Designing an antibody Fv against a nicotinate-nucleotide adenylyltransferase

This site poses a mixed chemical problem: a binder has to cover hydrophobic side chains where a helix meets neighbouring strands, while accommodating the lysines and arginines nearby. The target is a probable nicotinate-nucleotide adenylyltransferase from Bacillota. All structures and effects on binding here are computational predictions, not measurements.

Target sequence: MSPIGIYGGSFDPIHLGHLLLAESAREELSLDQVIFVPALQSPFKGHPPLVTGEEREEMIKLAVEDNKFLTVSGVELKRRPPSYTIDTLQYFNRVSPEQELYLLMGQDSLDDLMDWYKFEEIFLLAKIAVGARPGFPQTLPKALEKYKNLSRESRGIIFFTNPNIDISSSQIRERIRNRNSVRYWLPSRVLSYIEEKKLYL

Starting Fv: VH: EVQLQQSGPDLVKPGASVKISCKTSGYTSRGYRMHWVKQSHGKSLEWIGGINTSKGTTSYNQKFKDKATMTVDKSSSTGYMELRSLTSEDSAVYYCTRYEFNLKTGEEFEYWGQGTLVTVSS VL: DIQMTQTTSSLSASLGDRVTITCSASQGISYFVNWYQQKPDGTVKLLIYYAYSKASGVPSRFSGSGSGTDYSLTISNLEPEDIATYYCQQTYSDLLTFGGGTKLEIK

Structure prediction before any mutation:
């Protein structure tokens, strides 16, 4: 069984916090691949001319191009809204059923997991791997406690060690709007792409 | 480039069996899925079943479960489908396919053999 | 069993036309639709997978669309080599099923 990580998010833009979470999961869980899956942003969410899904996908490609273990899939960008995580997991389960799926996330996403569309069915398709920050308690909502146990053949929730990095896409977007530097917050090729396309201004 | 070469056409008597081969070319160290498809003259394509070569598992269309047996010889890169207890309704062209998913690019690939005509005559 | 229906069995069009071939599933199939081209000599190749994605080497004039139960293949600029029969296939269930096919002829 060749395990792979599925890492969903807006990646608006991708930054070093995302990359470190992905690489930490890859190493600790011995994943053959981590696939970033940028979410489709609905025009209904009301942000004026934001970076397109295609532009976010391109920034991810640039961010991971020199790491053979990290890649990107535009599968959610091809679907009509709403695009749910369960649909993405069904896709990978159908196209590559020999792979064991790990759904990668941070603590914030875990806290909201019970609100996701058909969240219980996610556990039929994938293990959930949560980045745990050193020195912080692992917190698990009560509704998810029955899924915490790990066994050789069961789906569940596991934790892996993730560097404690306080970077968010929102901080990056705000800094760009204020004409502040985001050098070293994200890869240099991503920064060059943002500047060339004049994104987030 | 992956290419699939199927065995030549067969003329067989009712009640007999036939074994169709499908040899894949091109390198792969990873498993793939091989499917078999039937097409009766002038009709649509009909999935018979598939075999996952990495797991060794098979799936059959229930309609063909008692008719077809699929196997793979990994050392020769050849898949086989045996059809037994042949009747005139088994006269068709039979295709093999090889399906792969490229994990790095997200691309799906499906390669088709040239087809094997099986004719069952009384 | 998921039934795939191509109500148009035969279609004639002129070179350069935009042609749309439709396919309906008996239940929602969540974009798990492939489109195949079968040439008159019997050769078959994958054109579109996952409803929208072009297979390797497929010309840009081919595209897929749809959602739920209703899916389409479009050829935006019909060329002579597009004479073929086109099949949809659902890959949603473990039992794969094909549509009845649409034969495309050029006037």
């Amino acid at each position: 069984m060749s395990p792979i990580g599925i890492y969903g998010g807006s990646f608006d833009p991708i930054h070093l916090g995302h990359l470190l979470l992905a690489e930490s999961a890859r190493e600790e869980l011995s994943l053959d691949q981590v696939i970033f899956v940028p979410a489709l942003q609905s025009p209904f969410k009301g942000h004026p001319p934001l970076v397109t899904g295609e532009e976010r996908e391109e920034m991810i490609k640039l961010a991971v191009e020199d790491n053979k273990f990290l890649t990107v899939s535009g599968v959610e960008l091809k679907r009509r809204p709403p695009s749910y995580t369960i649909d993405t997991l069904q896709y990978f389960n159908r196209v590559s059923p020999e792979q064991e799926l790990y759904l990668l996330m941070g603590q914030d996403s875990l806290d909201d997991l019970m609100d996701w569309y058909k969240f219980e069915e996610i556990f039929l398709l994938a293990k959930i791997a949560v980045g745990a920050r050193p020195g912080f308690p692992q917190t698990l909502p009560k509704a998810l406690e029955k899924y915490k146990n790990l066994s050789r053949e069961s789906r569940g929730i596991i934790f892996f060690t993730n560097p404690n990095i306080d970077i968010s896409s929102s901080q990056i977007r705000e800094r760009i709007r204020n004409r502040n530097s985001v050098r070293y917050w994200l890869p240099s090729r991503v920064l060059s792409y943002i500047e060339e396309k004049k994104l987030y201004l | 480039e992956v290419q699939l070469q199927q065995s030549g056409p067969d003329l067989v008597k009712p009640g007999a069996s036939v074994k169709i081969s499908c040899k894949t070319s091109g390198y792969t160290s990873r498993g793939y899925r091989m499917h078999w498809v039937k097409q009766s003259h002038g009709k649509s394509l009909e999935w018979i079943g598939g075999i996952n070569t990495s797991k060794g598992t098979t799936s059959y269309n229930q309609k063909f479960k008692d008719k077809a047996t699929m196997t793979v010889d990994k050392s020769s890169s050849t898949g086989y489908m045996e059809l037994r207890s042949l009747t005139s309704e088994d006269s068709a062209v039979y295709y093999c396919t090889r399906y792969e998913f490229n994990l790095k690019t997200g691309e799906e690939f499906e390669y088709w053999g040239q087809g094997t005509l099986v004719t069952v005559s009384s | 069993d998921i039934q795939m229906t191509q109500t148009t069995s035969s279609l004639s069009a002129s070179l350069g036309d935009r042609v749309t071939i439709t396919c309906s599933a008996s239940q929602g199939i969540s974009y798990f639709v492939n489109w195949y081209q079968q040439k008159p000599d019997g050769t078959v190749k994958l054109l579109i997978y996952y409803a929208y994605s072009k297979a390797s080497g497929v010309p840009s004039r081919f595209s897929g669309s749809g959602s739920g139960t209703d899916y389409s293949l479009t050829i935006s600029n019909l060329e002579p080599e597009d004479i073929a029969t086109y099949y949809c296939q659902q890959t949603y269930s473990d039992l794969l099923t094909f549509g009845g096919g649409t034969k495309l002829e050029i006037k």

Numbering is sequential along each chain. Each variant is built on and compared with the current lead, initially the starting Fv.

The first variant combines light-chain Y52F and S93T. Y52 lies against target K78, and the S93 backbone hydrogen-bonds to target R94. Here the pair raises predicted binding and becomes the current lead. Both contacts persist, so the tyrosine hydroxyl seems dispensable, but the contacts don't explain the gain.

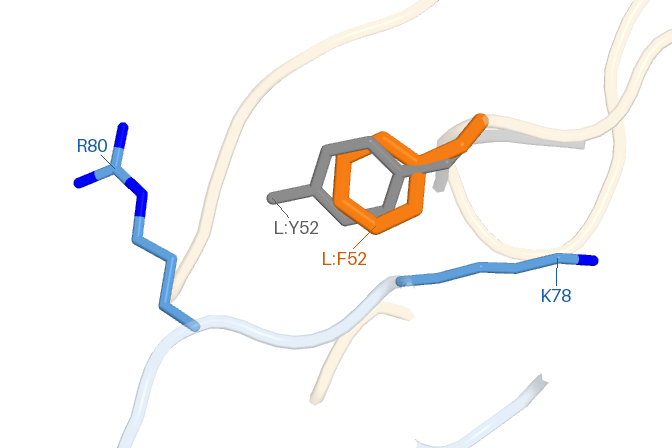
Light-chain Y52F near target K78 and R80, with the old side chain gray, the new one orange and target residues blue. Dashes in these pictures mark polar contacts in a single prediction; the discussion ignores those that don't recur across predictions.

Next come heavy-chain R33V and F101M with light-chain F32E. R33 hydrogen-bonds to the target backbone at R94 and V95, F101 touches target F92, V95 and S96, and F32 meets target Q90, Y91 and R94. Predicted affinity is sharply reduced, and no reliable binding geometry emerges. Lost aromatic packing and hydrogen bonds could both contribute.

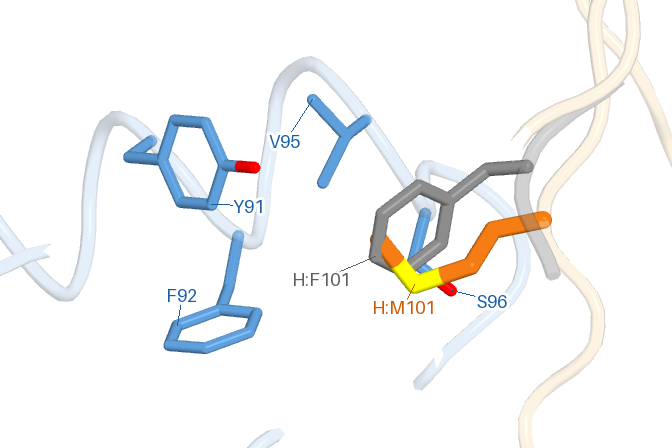
Heavy-chain F101M with target Y91, F92, V95 and S96.

Heavy-chain F101W and L103T change that same phenylalanine and a leucine touching target I4, I35 and Q99. Introducing them greatly decreases predicted affinity and leaves the docking uncertain. Tryptophan may be too bulky, or threonine too polar, for this greasy patch.

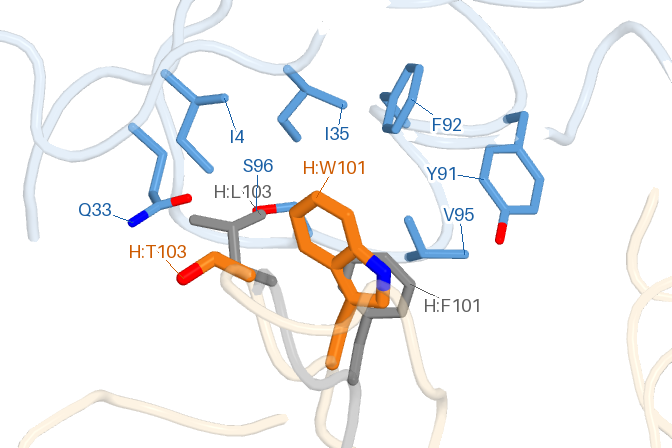
Heavy-chain F101W and L103T with target I4, I35, F92 and V95.

Light-chain Y31R and Y50T replace tyrosines resting on target R79. Y50 also hydrogen-bonds to it and touches target V75 and Y91. The pair markedly weakens modelled binding, and the Fv cannot be placed reliably. It probably sacrifices ring packing while bringing positive charge to a basic patch.

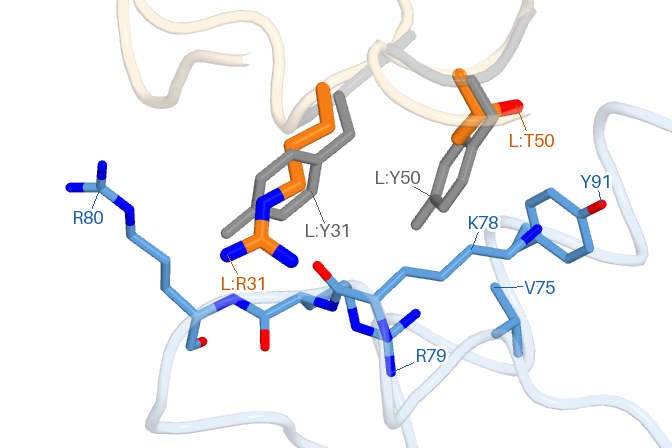
Light-chain Y31R and Y50T, overlaid on the earlier pose, with target V75, R79 and Y91.

Heavy-chain K55T accompanies light-chain T91Y. K55 only grazes target P97 and E98, while the T91 backbone hydrogen-bonds to target R94. Here the substitutions raise predicted binding, and both join the current lead. Heavy-chain T55 makes no steady contact and light-chain Y91 keeps the backbone bond, so the cause is unclear.

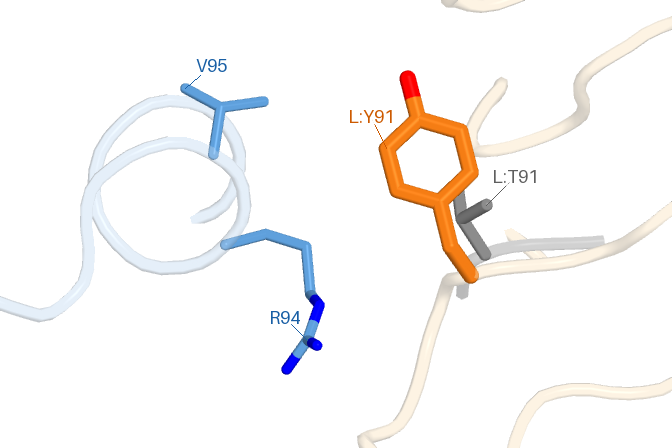
Light-chain T91Y with target R94 and V95.

Heavy-chain L103P and light-chain Y92E alter the leucine on target I4 and I35 and a tyrosine brushing target R94. Computed affinity is greatly reduced. With no dependable complex to inspect, the effects of proline's restricted backbone and the lost ring cannot be separated.

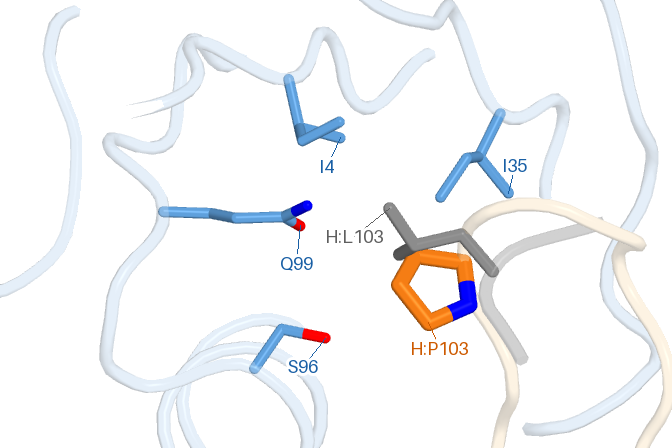
Heavy-chain L103P with target I4, I35, S96 and Q99.

Another variant joins heavy-chain F101R and G106T to light-chain Y91N. F101 contacts target Y91, F92, V95 and S96, G106 skims target Y91, and the light-chain tyrosine bonds to target R94 through its backbone. Introducing these decreases predicted affinity steeply, with no convincing docking. Burying arginine among hydrophobic residues is one plausible cost.

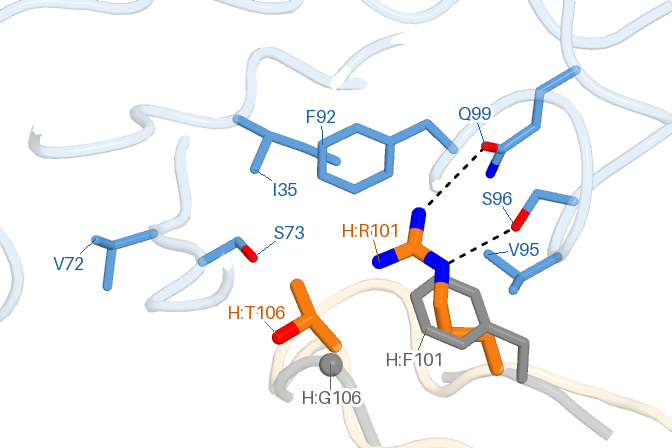
Heavy-chain F101R and G106T with target I35, S73, F92 and V95.

Heavy-chain L103P is next paired with K104R. The leucine sits on target I4 and I35, while the lysine hydrogen-bonds to the target K68 backbone and, through its own backbone, to target T71. The pair strongly weakens predicted binding. Proline touches target I4 and Q99, and arginine keeps the lysine's bonds. Losing the target I35 contact may matter, though the contacts hardly explain so large a drop.

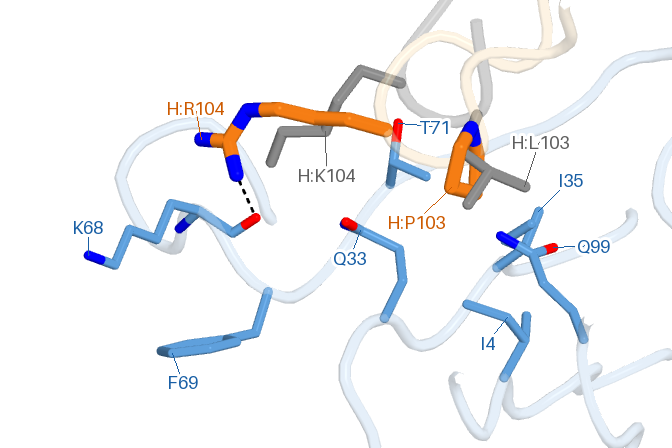
Heavy-chain L103P and K104R with target I4, I35, K68 and T71.

Light-chain Y91F and D94N both concern target R94, which the tyrosine holds by a backbone hydrogen bond and the aspartate by a salt bridge. Here the changes lower predicted binding substantially. Phenylalanine keeps the bond and adds packing, but asparagine offers only a neutral hydrogen bond. The lost charge pairing is the likelier cause.

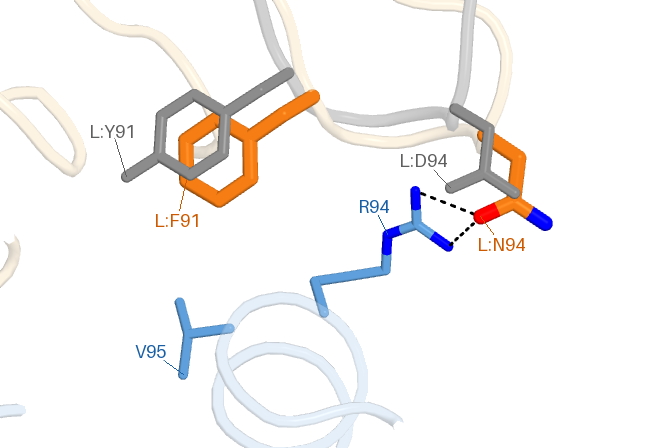
Light-chain Y91F and D94N with target R94 and V95.

Heavy-chain L103T and K104D replace the leucine on target I4 and I35 and the lysine bonded to target K68 and T71. Expected affinity is reduced. Both new residues hydrogen-bond to target Q33 and the T71 bond survives, which apparently does not repay the lost hydrophobic packing and K68 bond.

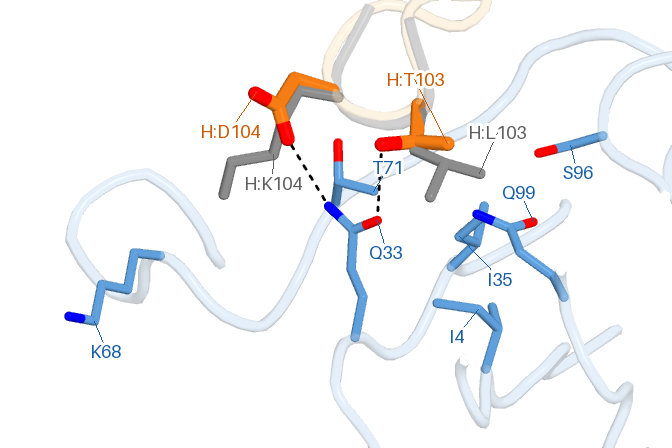
Heavy-chain L103T and K104D with target I4, Q33, I35 and T71.

Heavy-chain T53V, Y99L and L103P come together. T53 has no steady partner, Y99 brushes target V95, and L103 covers target I4 and I35. Introducing them greatly decreases computed affinity. No trustworthy complex results, and altered loop shape is only a guess at why.

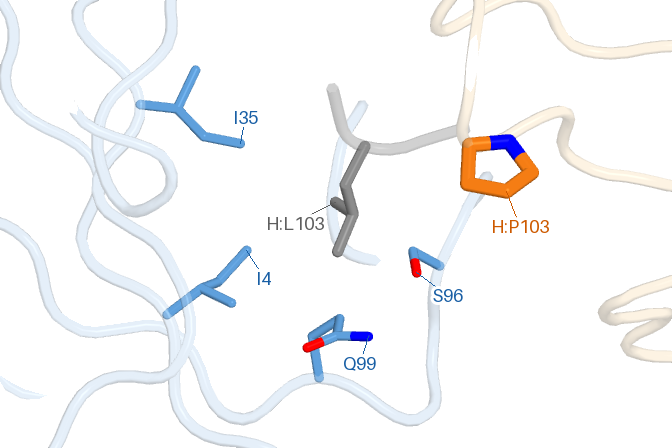
Heavy-chain L103P, overlaid on the earlier pose, with target I4 and I35.

Heavy-chain F101S and light-chain Y31F change the ring against target F92 and V95 and a tyrosine that touches target R79 and bonds to the R80 backbone. They weaken predicted binding considerably. Serine hydrogen-bonds to the target V95 backbone, light-chain F31 loses the R80 bond, and heavy-chain L103 shifts from target I4 toward F92 and S96, perhaps filling space the ring leaves behind.

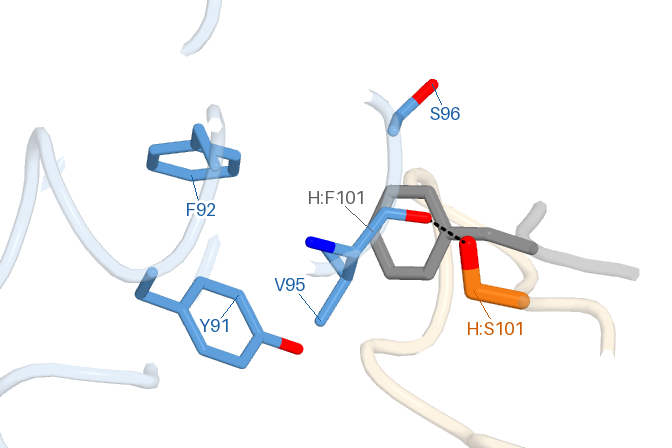
Heavy-chain F101S with target Y91, F92, V95 and S96.

Heavy-chain N52K and K104N arrive with light-chain T93E. N52 grazes target P97 and E98, K104 bonds to target K68 and T71, and T93 now only brushes target R94. Here the set lowers modelled binding. The new lysine scarcely reaches target E98, the glutamate makes a backbone bond to target R94, and the asparagine loses the K68 bond. The added charges form no salt bridges, so they may offer little compensation.

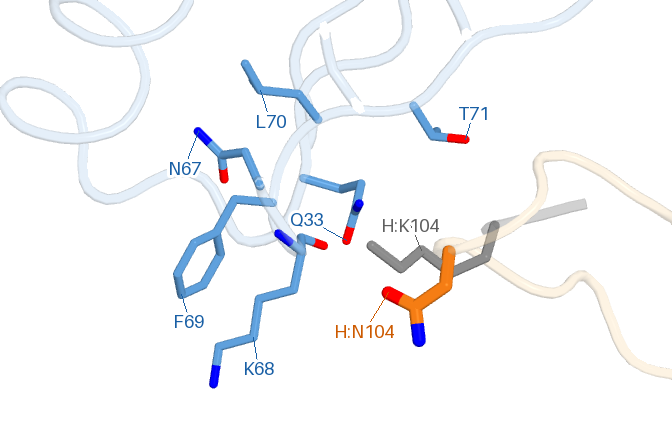
Heavy-chain K104N with target Q33, K68 and T71.

Heavy-chain R33Y is combined with light-chain Y91E. R33 bonds to the target backbone at R94 and V95 and touches P97, although it sits near R94's like charge. The tyrosine's backbone also bonds to target R94. Predicted affinity is much reduced, with no settled placement. The heavy-chain arginine's hydrogen bonds may outweigh any repulsion, though the glutamate could also be responsible.

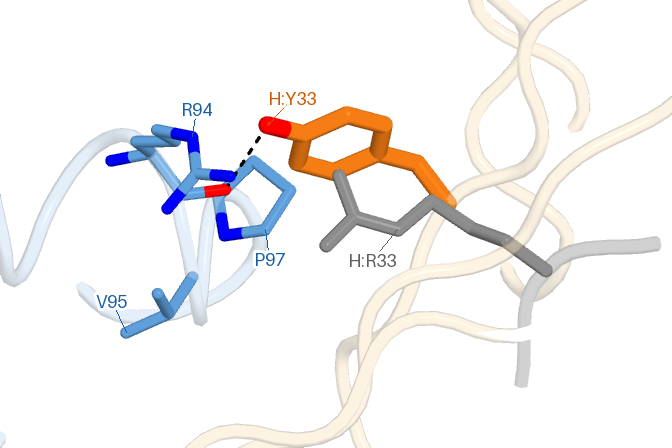
Heavy-chain R33Y with target R94, V95 and P97.

Heavy-chain L103P and K104R are now combined with G106A. The leucine touches target I4 and I35, the lysine bonds to target K68 and T71, and the glycine skims target Y91. Introducing all three increases predicted affinity, making this the current lead. Proline meets target I4 and Q33, arginine lies against Q33 and keeps the T71 bond, and alanine reaches target S73. Heavy-chain F101 also trades target Y91 for I35.

The same pair without G106A fares far worse on the same parent, so alanine makes the difference in this setting. Its methyl group may seat the loop so that the phenylalanine covers what the leucine leaves exposed.

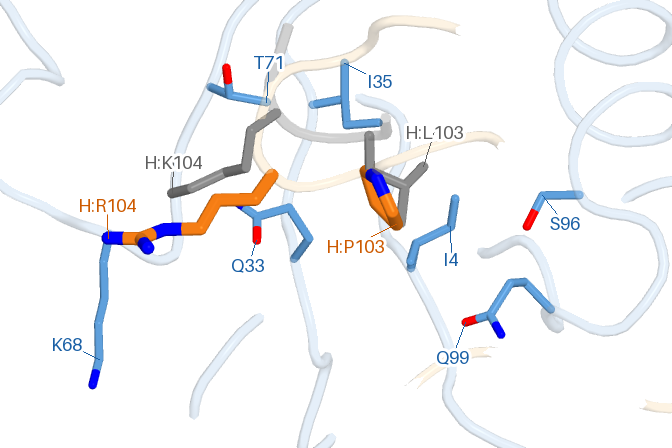
Heavy-chain L103P and K104R with target I4, Q33, I35 and T71.

Heavy-chain R33V and light-chain F52W replace the arginine contacting target R94 and P97 and the ring on target K78 and R79. They severely weaken expected binding, leaving the docking unresolved. Valine cannot supply arginine's side-chain hydrogen bond, and tryptophan may crowd its neighbours.

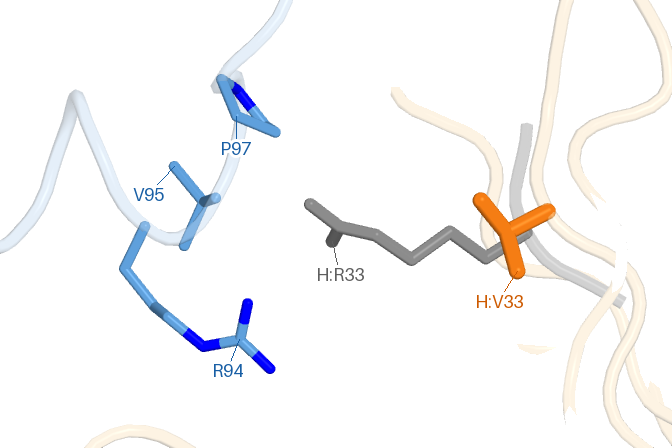
Heavy-chain R33V, overlaid on the earlier pose, with target R94, V95 and P97.

Heavy-chain F101M and A106S alter the ring on target I35, F92, V95 and S96 and the methyl on target S73. Here the pair lowers predicted binding sharply, and no reliable complex emerges. Flexible methionine and polar serine may both fit this surface less snugly.

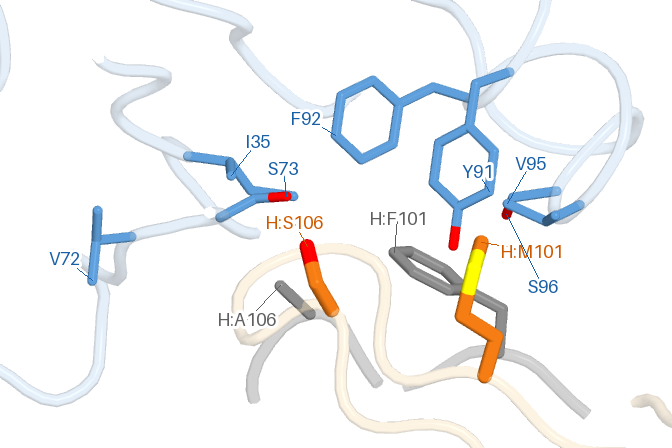
Heavy-chain F101M and A106S, overlaid on the earlier pose, with target I35, S73, F92 and V95.

The best design carries heavy-chain K55T, L103P, K104R and G106A with light-chain Y52F, T91Y and S93T. It is predicted to bind far better than the start, with a confidently modelled interface.

Final Fv: VH: EVQLQQSGPDLVKPGASVKISCKTSGYTSRGYRMHWVKQSHGKSLEWIGGINTSTGTTSYNQKFKDKATMTVDKSSSTGYMELRSLTSEDSAVYYCTRYEFNPRTAEEFEYWGQGTLVTVSS VL: DIQMTQTTSSLSASLGDRVTITCSASQGISYFVNWYQQKPDGTVKLLIYYAFSKASGVPSRFSGSGSGTDYSLTISNLEPEDIATYYCQQYYTDLLTFGGGTKLEIK

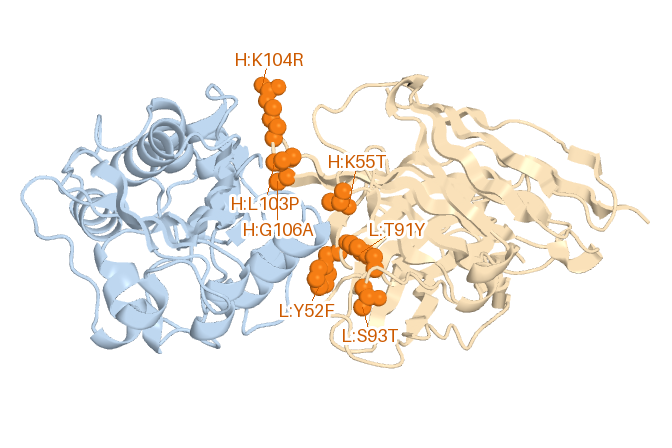
The final complex, with the target pale blue, the binder pale orange and substituted side chains as orange spheres.

The predictions favor a hydrophobic centre built on heavy-chain F101, against target I35, F92 and V95. Beside it they favor heavy-chain P103 and R104, provided the small A106 accompanies them. Around target K78 and R79 they favor aromatics at light-chain 31, 50 and 52, with tyrosines at the first two for hydrogen bonding. Target R94 is best served by an acid at light-chain 94, a ring at light-chain 32, backbone bonds from light-chain 91 to 93, and heavy-chain R33 reaching its backbone.

They disfavor variants that replace heavy-chain F101 or R33, put a polar residue at heavy-chain 103, strip the light-chain rings or neutralize light-chain D94. Because those substitutions all come in combinations, blame for any single one remains an inference.